# Antibody Fv design against a Sphingomonas putative quinol monooxygenase

The target was a putative quinol monooxygenase from Sphingomonas: MPVKIVAFLTPKPGREADLDTAVRAAVAGARTEPGNLRYDAWREKDGVRIVIDELYVDHDAVEAHRNAAHYIAFRGAAGDLLAGPPEVTVVEEIDVVA

Starting Fv, numbered sequentially along each chain: VH: DVQLQESGPSLVKPSQTLSLTCSVTGDSVRNIFLSWIRKFPGNRLEYMGFVYRERYINYNPSLKSRISITRDTSKNQYYLDLNSVTTEDTATYYCANNLLKYWGQGTLVTVSA VL: DIVLTQSPATLSVTPGNSVSLSCRASQSIENYVHWYQQKSHESPRLLIKYASKLASGIPSRFSGSGSGTDFTLSINSVETEDFGMYFCQQWINKQMTFGGGTKLEIK

Structure prediction before any mutation:
């Protein structure tokens, strides 16, 4: 079963540029993964949050992502950059372009 | 459990299009990240391409001009078309899902006059 | 292209003995290596994923190790049903390639 994830990252005040840098590295790493079909970062238009749009071929691919060196590096950097824990939502399709 | 089964002609003439079907049971083709792989005489495996729905398509560059992978959701099937075949396309063709976790049984296709 | 070189090409072993099969990548592929077994007249069977994770339903006598460029599949105490072809496969950056295979045969 494919796994769709939407994540929200809230930077600490004054750390927005540093979070952008860390996120760009995370995006580059995620895109090397065999089981990752999408890993796109978006900025909230009227706010400071970064939105990550993720798609994985299955649950094993999500686990591989979470064990990857680039993910662990991002987790390490994010501790000092985020105002709170990432908000991670696993979602199901209602209507998605086939 | 997902099950995959290849079908199609066992003999194709040079310059024609090789057309194969992958029938899927146990899950919907909408949920399948499907790859085609072929095994040449001499046991060399070659990735041909993968498709997930309509937006996630990746073809082996060596085949890019000749290959098409499509699907029919109502029949729960994927299709492989390989244009302009030569005798060098003789191989056993496999479909496989999701990082090649489940493979079909394979179908031998011989290209000869 | 990332080339995977498997060695040896053929490995003869008496059942009960242990073996190791090598897969070497032409450049770093981190741990994105999977191992497959293919017996005569059968489809490939996934044994090891991500270099070292045992696939579901695979006997614990199979194990995998390595990272970067050098990877090993180990079979502890080979059984008669283990004879056949073994392939390594990588899929970094959506660029899938296979090794040439190792034939494991009875001595």

Every structure and outcome below was predicted, and none was measured.

Mutant 1. Heavy E54R + R55E + Y56F + light W91M gave a predicted gain in binding and became the best design so far. In CDR-H2, heavy R55 had sat near the like-charged target R38, whereas glutamate formed a salt bridge with it. Heavy F56 stayed on target L37 but lost the hydrogen bond to R38 and contact with L55. Heavy R54 and light M91 still met target A98 and P34, respectively. Turning repulsion into attraction plausibly helped, though no substitution was isolated.

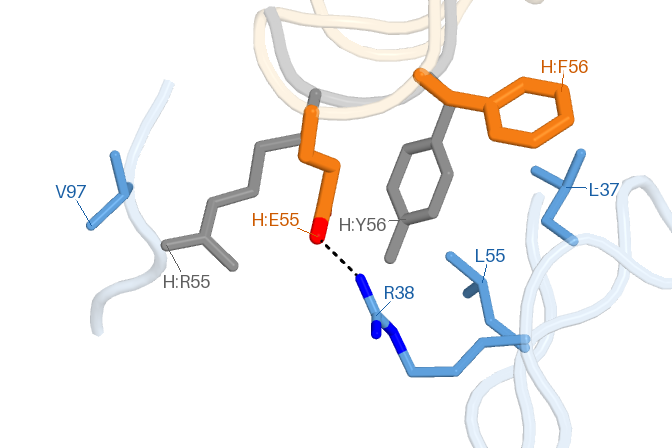
Heavy Y56F + R55E, with old side chains in gray, new ones in orange and target L37, R38 and L55 in blue. In every panel, a dashed line is a polar contact in that particular model; some don't hold up in repeat predictions, and the text doesn't count them.

Mutant 2. Light Y50L + I92V was predicted to impair binding relative to mutant 1. Leucine in CDR-L2 still lay against target A64, but the shorter valine in CDR-L3 only grazed target T32, which also lost its contact with light Y32. Looser packing around that threonine may have contributed.

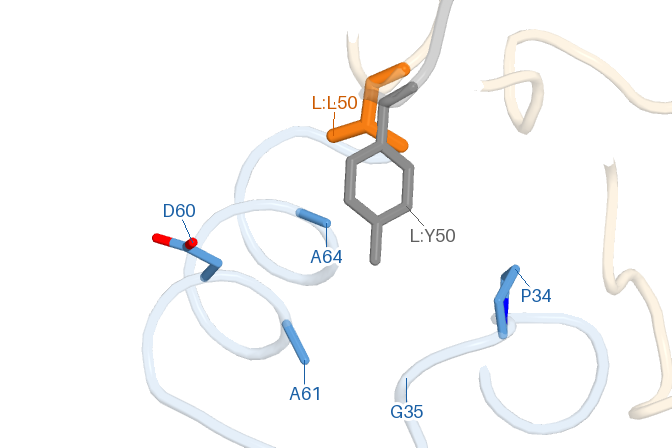
Light Y50L with target D60, A61 and A64.

Mutant 3. Heavy F33Y + light Y32P brought a large predicted loss, and the complex could not be modelled reliably. Heavy F33 in CDR-H1 had rested on target L37 and V57, and light Y32 in CDR-L1 on target T32, E33 and P34. A hydroxyl may have suited the hydrophobic site poorly, or proline may have distorted CDR-L1.

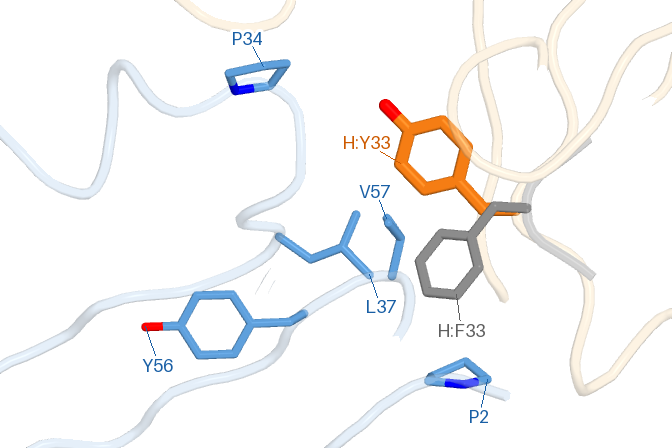
Heavy F33Y with target P34, L37 and V57.

Mutant 4. Heavy R54I + F56I + light Y32T + K94I was predicted to impair binding severely, leaving no dependable pose. Aromatic rings that had covered target L37 and P34 were gone. Light K94 in CDR-L3 had also hydrogen-bonded to the target backbone at R31, E33 and N36, which an isoleucine side chain cannot do.

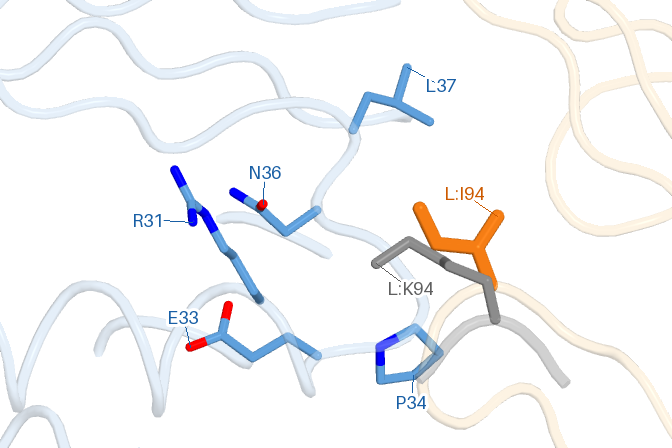
Light K94I with target R31, E33 and N36.

Mutant 5. A large predicted loss followed heavy R30W + R54I + light N93Y + K94L, and the Fv's placement became uncertain. Heavy R30 in CDR-H1 had formed a salt bridge with target E93, while light N93 and K94 had hydrogen-bonded to the target backbone. Replacing polar anchors on both chains with hydrophobic groups was a likely cause.

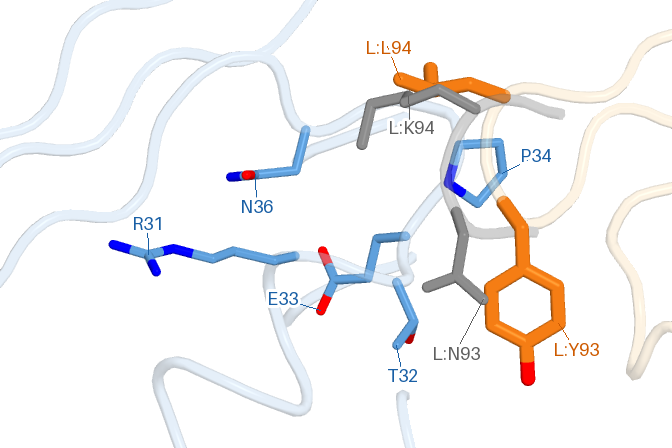
Light K94L + N93Y with target T32, E33 and N36.

Mutant 6. Heavy R53I + light Y50I produced a large predicted loss and no trustworthy model. Heavy R53 in CDR-H2 had paired with target E93 and touched A98, and light Y50 had covered target A64. Isoleucine supplied neither the charge nor the broad ring, and either absence could have mattered.

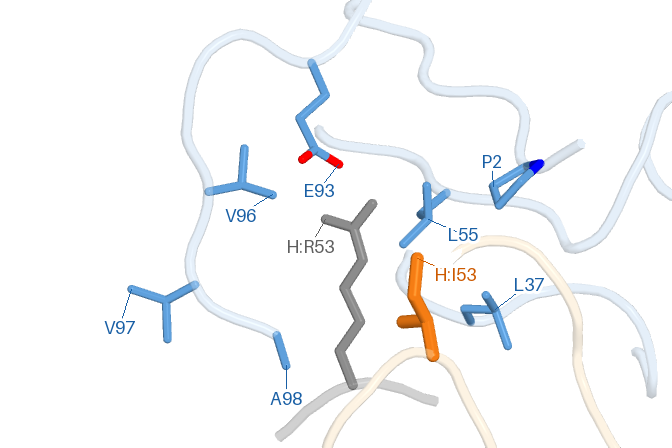
Heavy R53I with target E93, V96, V97 and A98.

Mutant 7. Heavy R53G + R54M was predicted to impair binding. Glycine gave up the salt bridge to target E93, methionine made no lasting contact where arginine had met target A98, and heavy R30 lost its hydrogen bond to the target V96 backbone. This suggested a looser hold on the target's C-terminal tail.

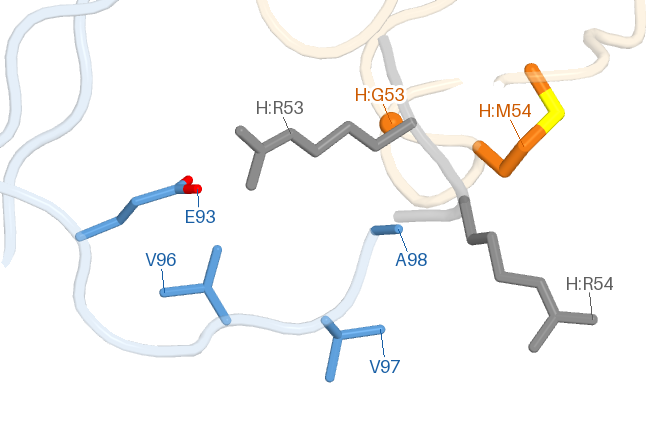
Heavy R53G + R54M with target E93, V96 and A98.

Mutant 8. Heavy N31M + R54W ended in a predicted loss. Methionine in CDR-H1 packed against target M1 and P2, which asparagine had only brushed, and tryptophan lay on target V97 instead of A98. Heavy R53 gained a hydrogen bond to the target V97 backbone. However, heavy R30 left target A98 and light Y32 left target T32, perhaps outweighing the additions.

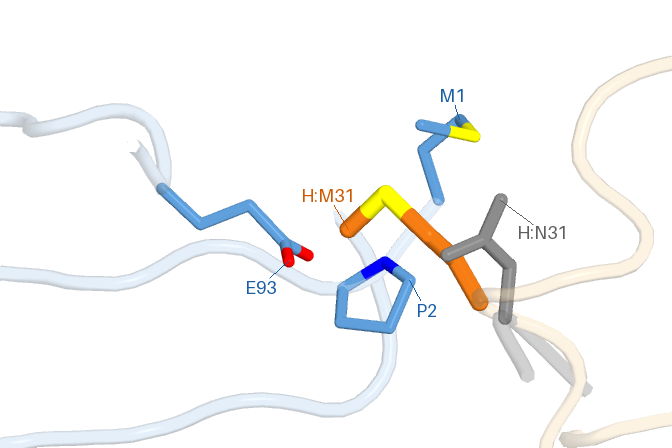
Heavy N31M with target M1, P2 and E93.

Mutant 9. Heavy Y52F + light I29V was predicted to improve binding and replaced mutant 1 as the best design so far. Heavy F52 in CDR-H2 kept target P2 and L37 but released L55, while light position 29 had no steady contact before or after. Hydrogen bonds appeared from heavy framework R71 to the target A98 backbone and from light Y32 to target T32, as contacts elsewhere lapsed, including heavy L99 with target V57. Dropping the hydroxyl may have suited the nonpolar patch, although the valine could have acted indirectly.

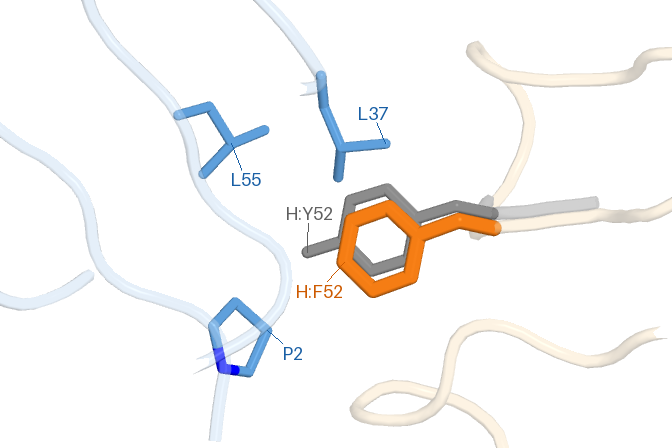
Heavy Y52F with target P2, L37 and L55.

Mutant 10. Against mutant 9, heavy F52L + F56L showed a large predicted loss. The rings had together covered target P2, L37 and L55, whereas the leucines scarcely reached the surface. Heavy R30 and R71 also lost target A98. Hydrophobicity alone appeared insufficient here without the size and flat face of a ring.

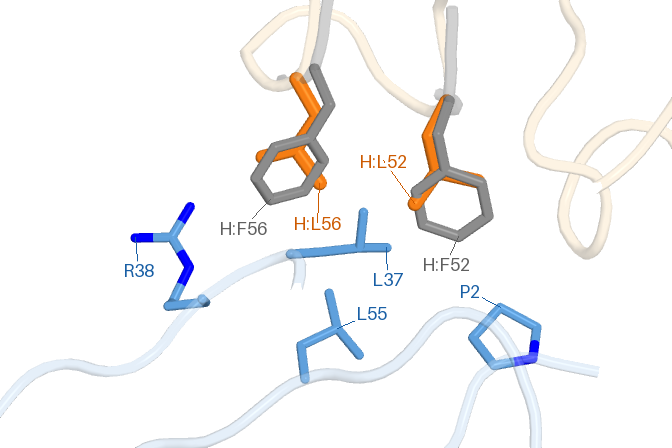
Heavy F56L + F52L with target P2, L37, R38 and L55.

Mutant 11. Heavy L99S + light Y32D + Y50F + I92L was predicted to impair binding greatly. The pose shifted: heavy position 99 in CDR-H3 exchanged packing on target P34 for a hydrogen bond to D60, and light D32 kept none of tyrosine's contacts. Light F50 met target A64 and N67, and light L92 met target T32, but heavy R30 lost its salt bridge to target E93. Uncovering target P34 may have let the Fv slide.

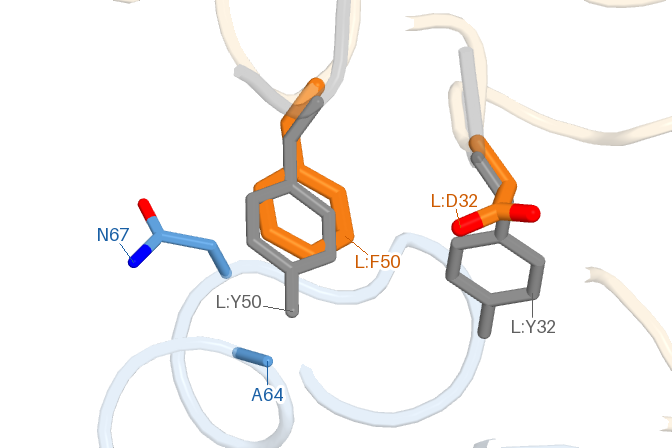
Light Y32D + Y50F with target A64 and N67, the old binder laid onto the new pose.

Mutant 12. Heavy F33M + light E30N yielded a predicted gain over mutant 9 and was carried forward as the best design so far. Heavy M33 only skimmed target P34 and V57, where phenylalanine had packed against L37 and V57, and light position 30 in CDR-L1 remained marginal near target T32. Heavy N98 picked up target V57, while light Y32 lost its hydrogen bond to target T32. These contacts did not clearly explain the gain.

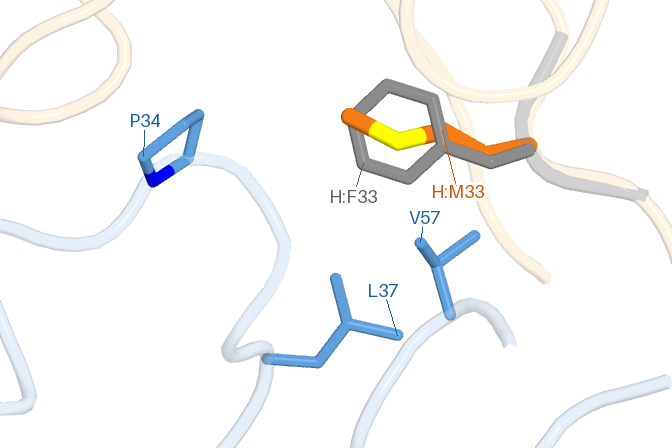
Heavy F33M with target P34, L37 and V57.

Mutant 13. Heavy N31Q + light N93Q registered a predicted loss against mutant 12. The longer amides preserved both heavy-chain packing on target M1 and P2 and the light chain's backbone hydrogen bond with target T32. Only the contact of heavy R54 with target V97 disappeared, leaving the cause unclear.

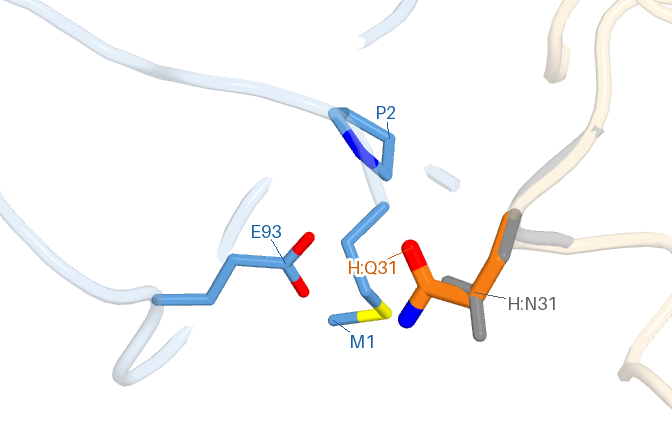
Heavy N31Q with target M1, P2 and E93.

Mutant 14. For heavy F52Y + R53I + F56G + light Y32N, the predicted loss was large, and no convincing pose emerged. Tyrosine at heavy 52 had been accommodated earlier. Likelier causes were the removal of a salt bridge to target E93, the heavy-chain ring on target L37, R38 and L55, and the light-chain ring on target T32 to P34.

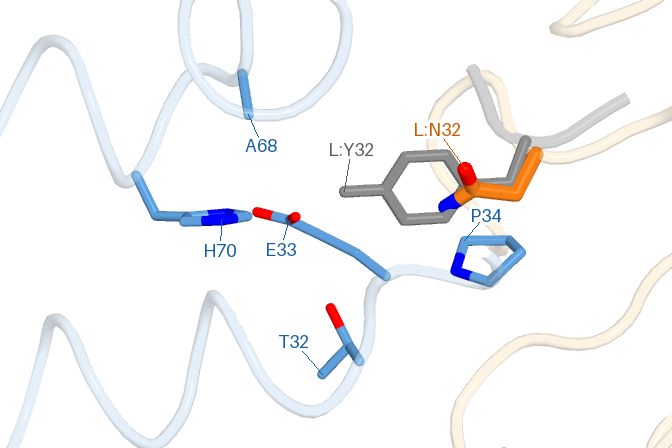
Light Y32N with target T32, E33 and P34.

Mutant 15. Heavy L99E + light Y32F was predicted to impair binding. Light F32 retained tyrosine's packing, and heavy E99 still met target P34 but brought negative charge near target D58. Heavy K101 gained salt bridges to target D58 and D60, while light K53 lost its own to D60. Repulsion was a plausible cause, though the missing hydroxyl could not be excluded.

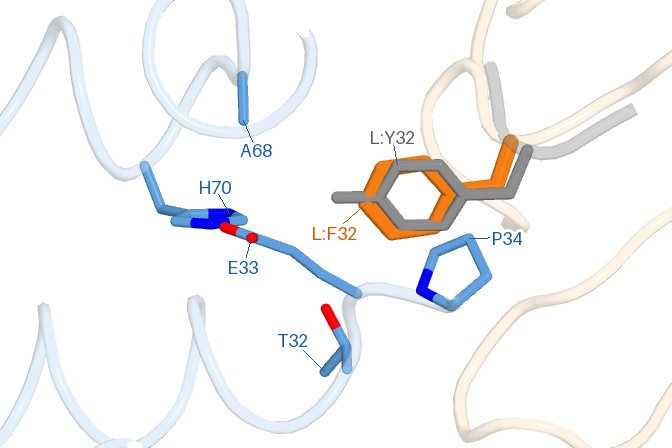
Light Y32F with target T32, E33 and P34.

Mutant 16. Heavy R30L + R53F + light Y32I + Y50N led to a large predicted loss, with no reliable arrangement of the complex. The substitutions removed the arginines paired with target E93 along with the tyrosines on target P34 and A64, probably undermining both sides of the interface.

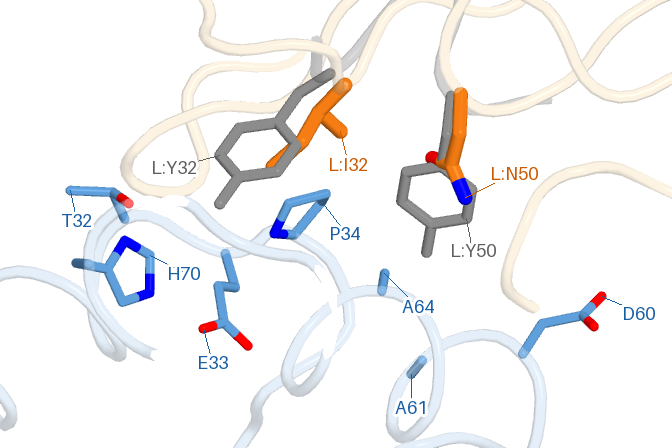
Light Y32I + Y50N with target T32, P34 and A64, the mutant laid onto the earlier design's pose.

Mutant 17. Heavy R30P + light Y32D was predicted to impair binding sharply. Proline lost arginine's salt bridge to target E93 and its contact with A98. Aspartate kept target P34 but no longer covered T32 or E33, and its charge may have been unwelcome beside that glutamate.

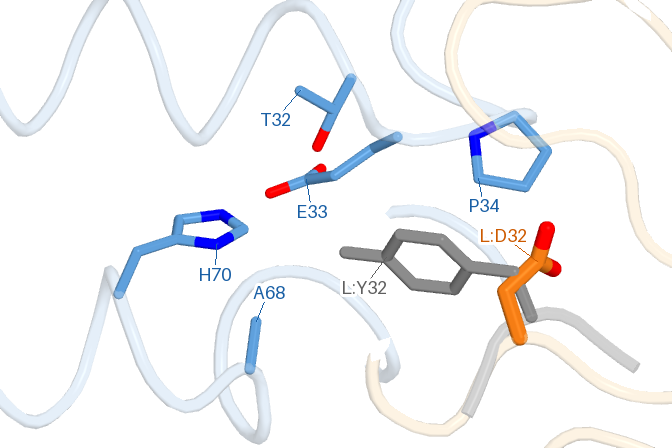
Light Y32D with target T32, E33 and P34.

Mutant 12 was the best design overall, with a large predicted gain over the start: VH: DVQLQESGPSLVKPSQTLSLTCSVTGDSVRNIMLSWIRKFPGNRLEYMGFVFRREFINYNPSLKSRISITRDTSKNQYYLDLNSVTTEDTATYYCANNLLKYWGQGTLVTVSA VL: DIVLTQSPATLSVTPGNSVSLSCRASQSVNNYVHWYQQKSHESPRLLIKYASKLASGIPSRFSGSGSGTDFTLSINSVETEDFGMYFCQQMINKQMTFGGGTKLEIK

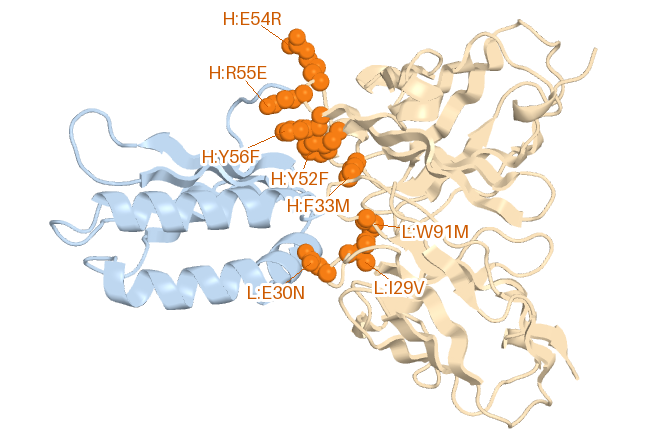
The final complex, with the target pale blue, the binder pale orange and side chains that differ from the start as orange spheres.

The predictions favored charges matched to the target: heavy R30 and R53 at target E93, heavy E55 at target R38, and light K49 and K53 at target D60. Heavy R54 and R71 helped hold the target's tail, and light N93 and K94 hydrogen-bonded to the target backbone between T32 and N36.

They also favored aromatic rings at heavy 52 and 56 over target P2, L37 and L55, light Y32 over target T32 to P34, and light Y50 on target A64. Nonpolar heavy L99 and light M91 suited target P34, while heavy 33 needed no ring.

The predictions argued against shrinking the favored rings, replacing the basic anchors with hydrophobic residues, or placing acids at light 32 or heavy 99. Every mutant combined substitutions, so these preferences for single positions remained inferences.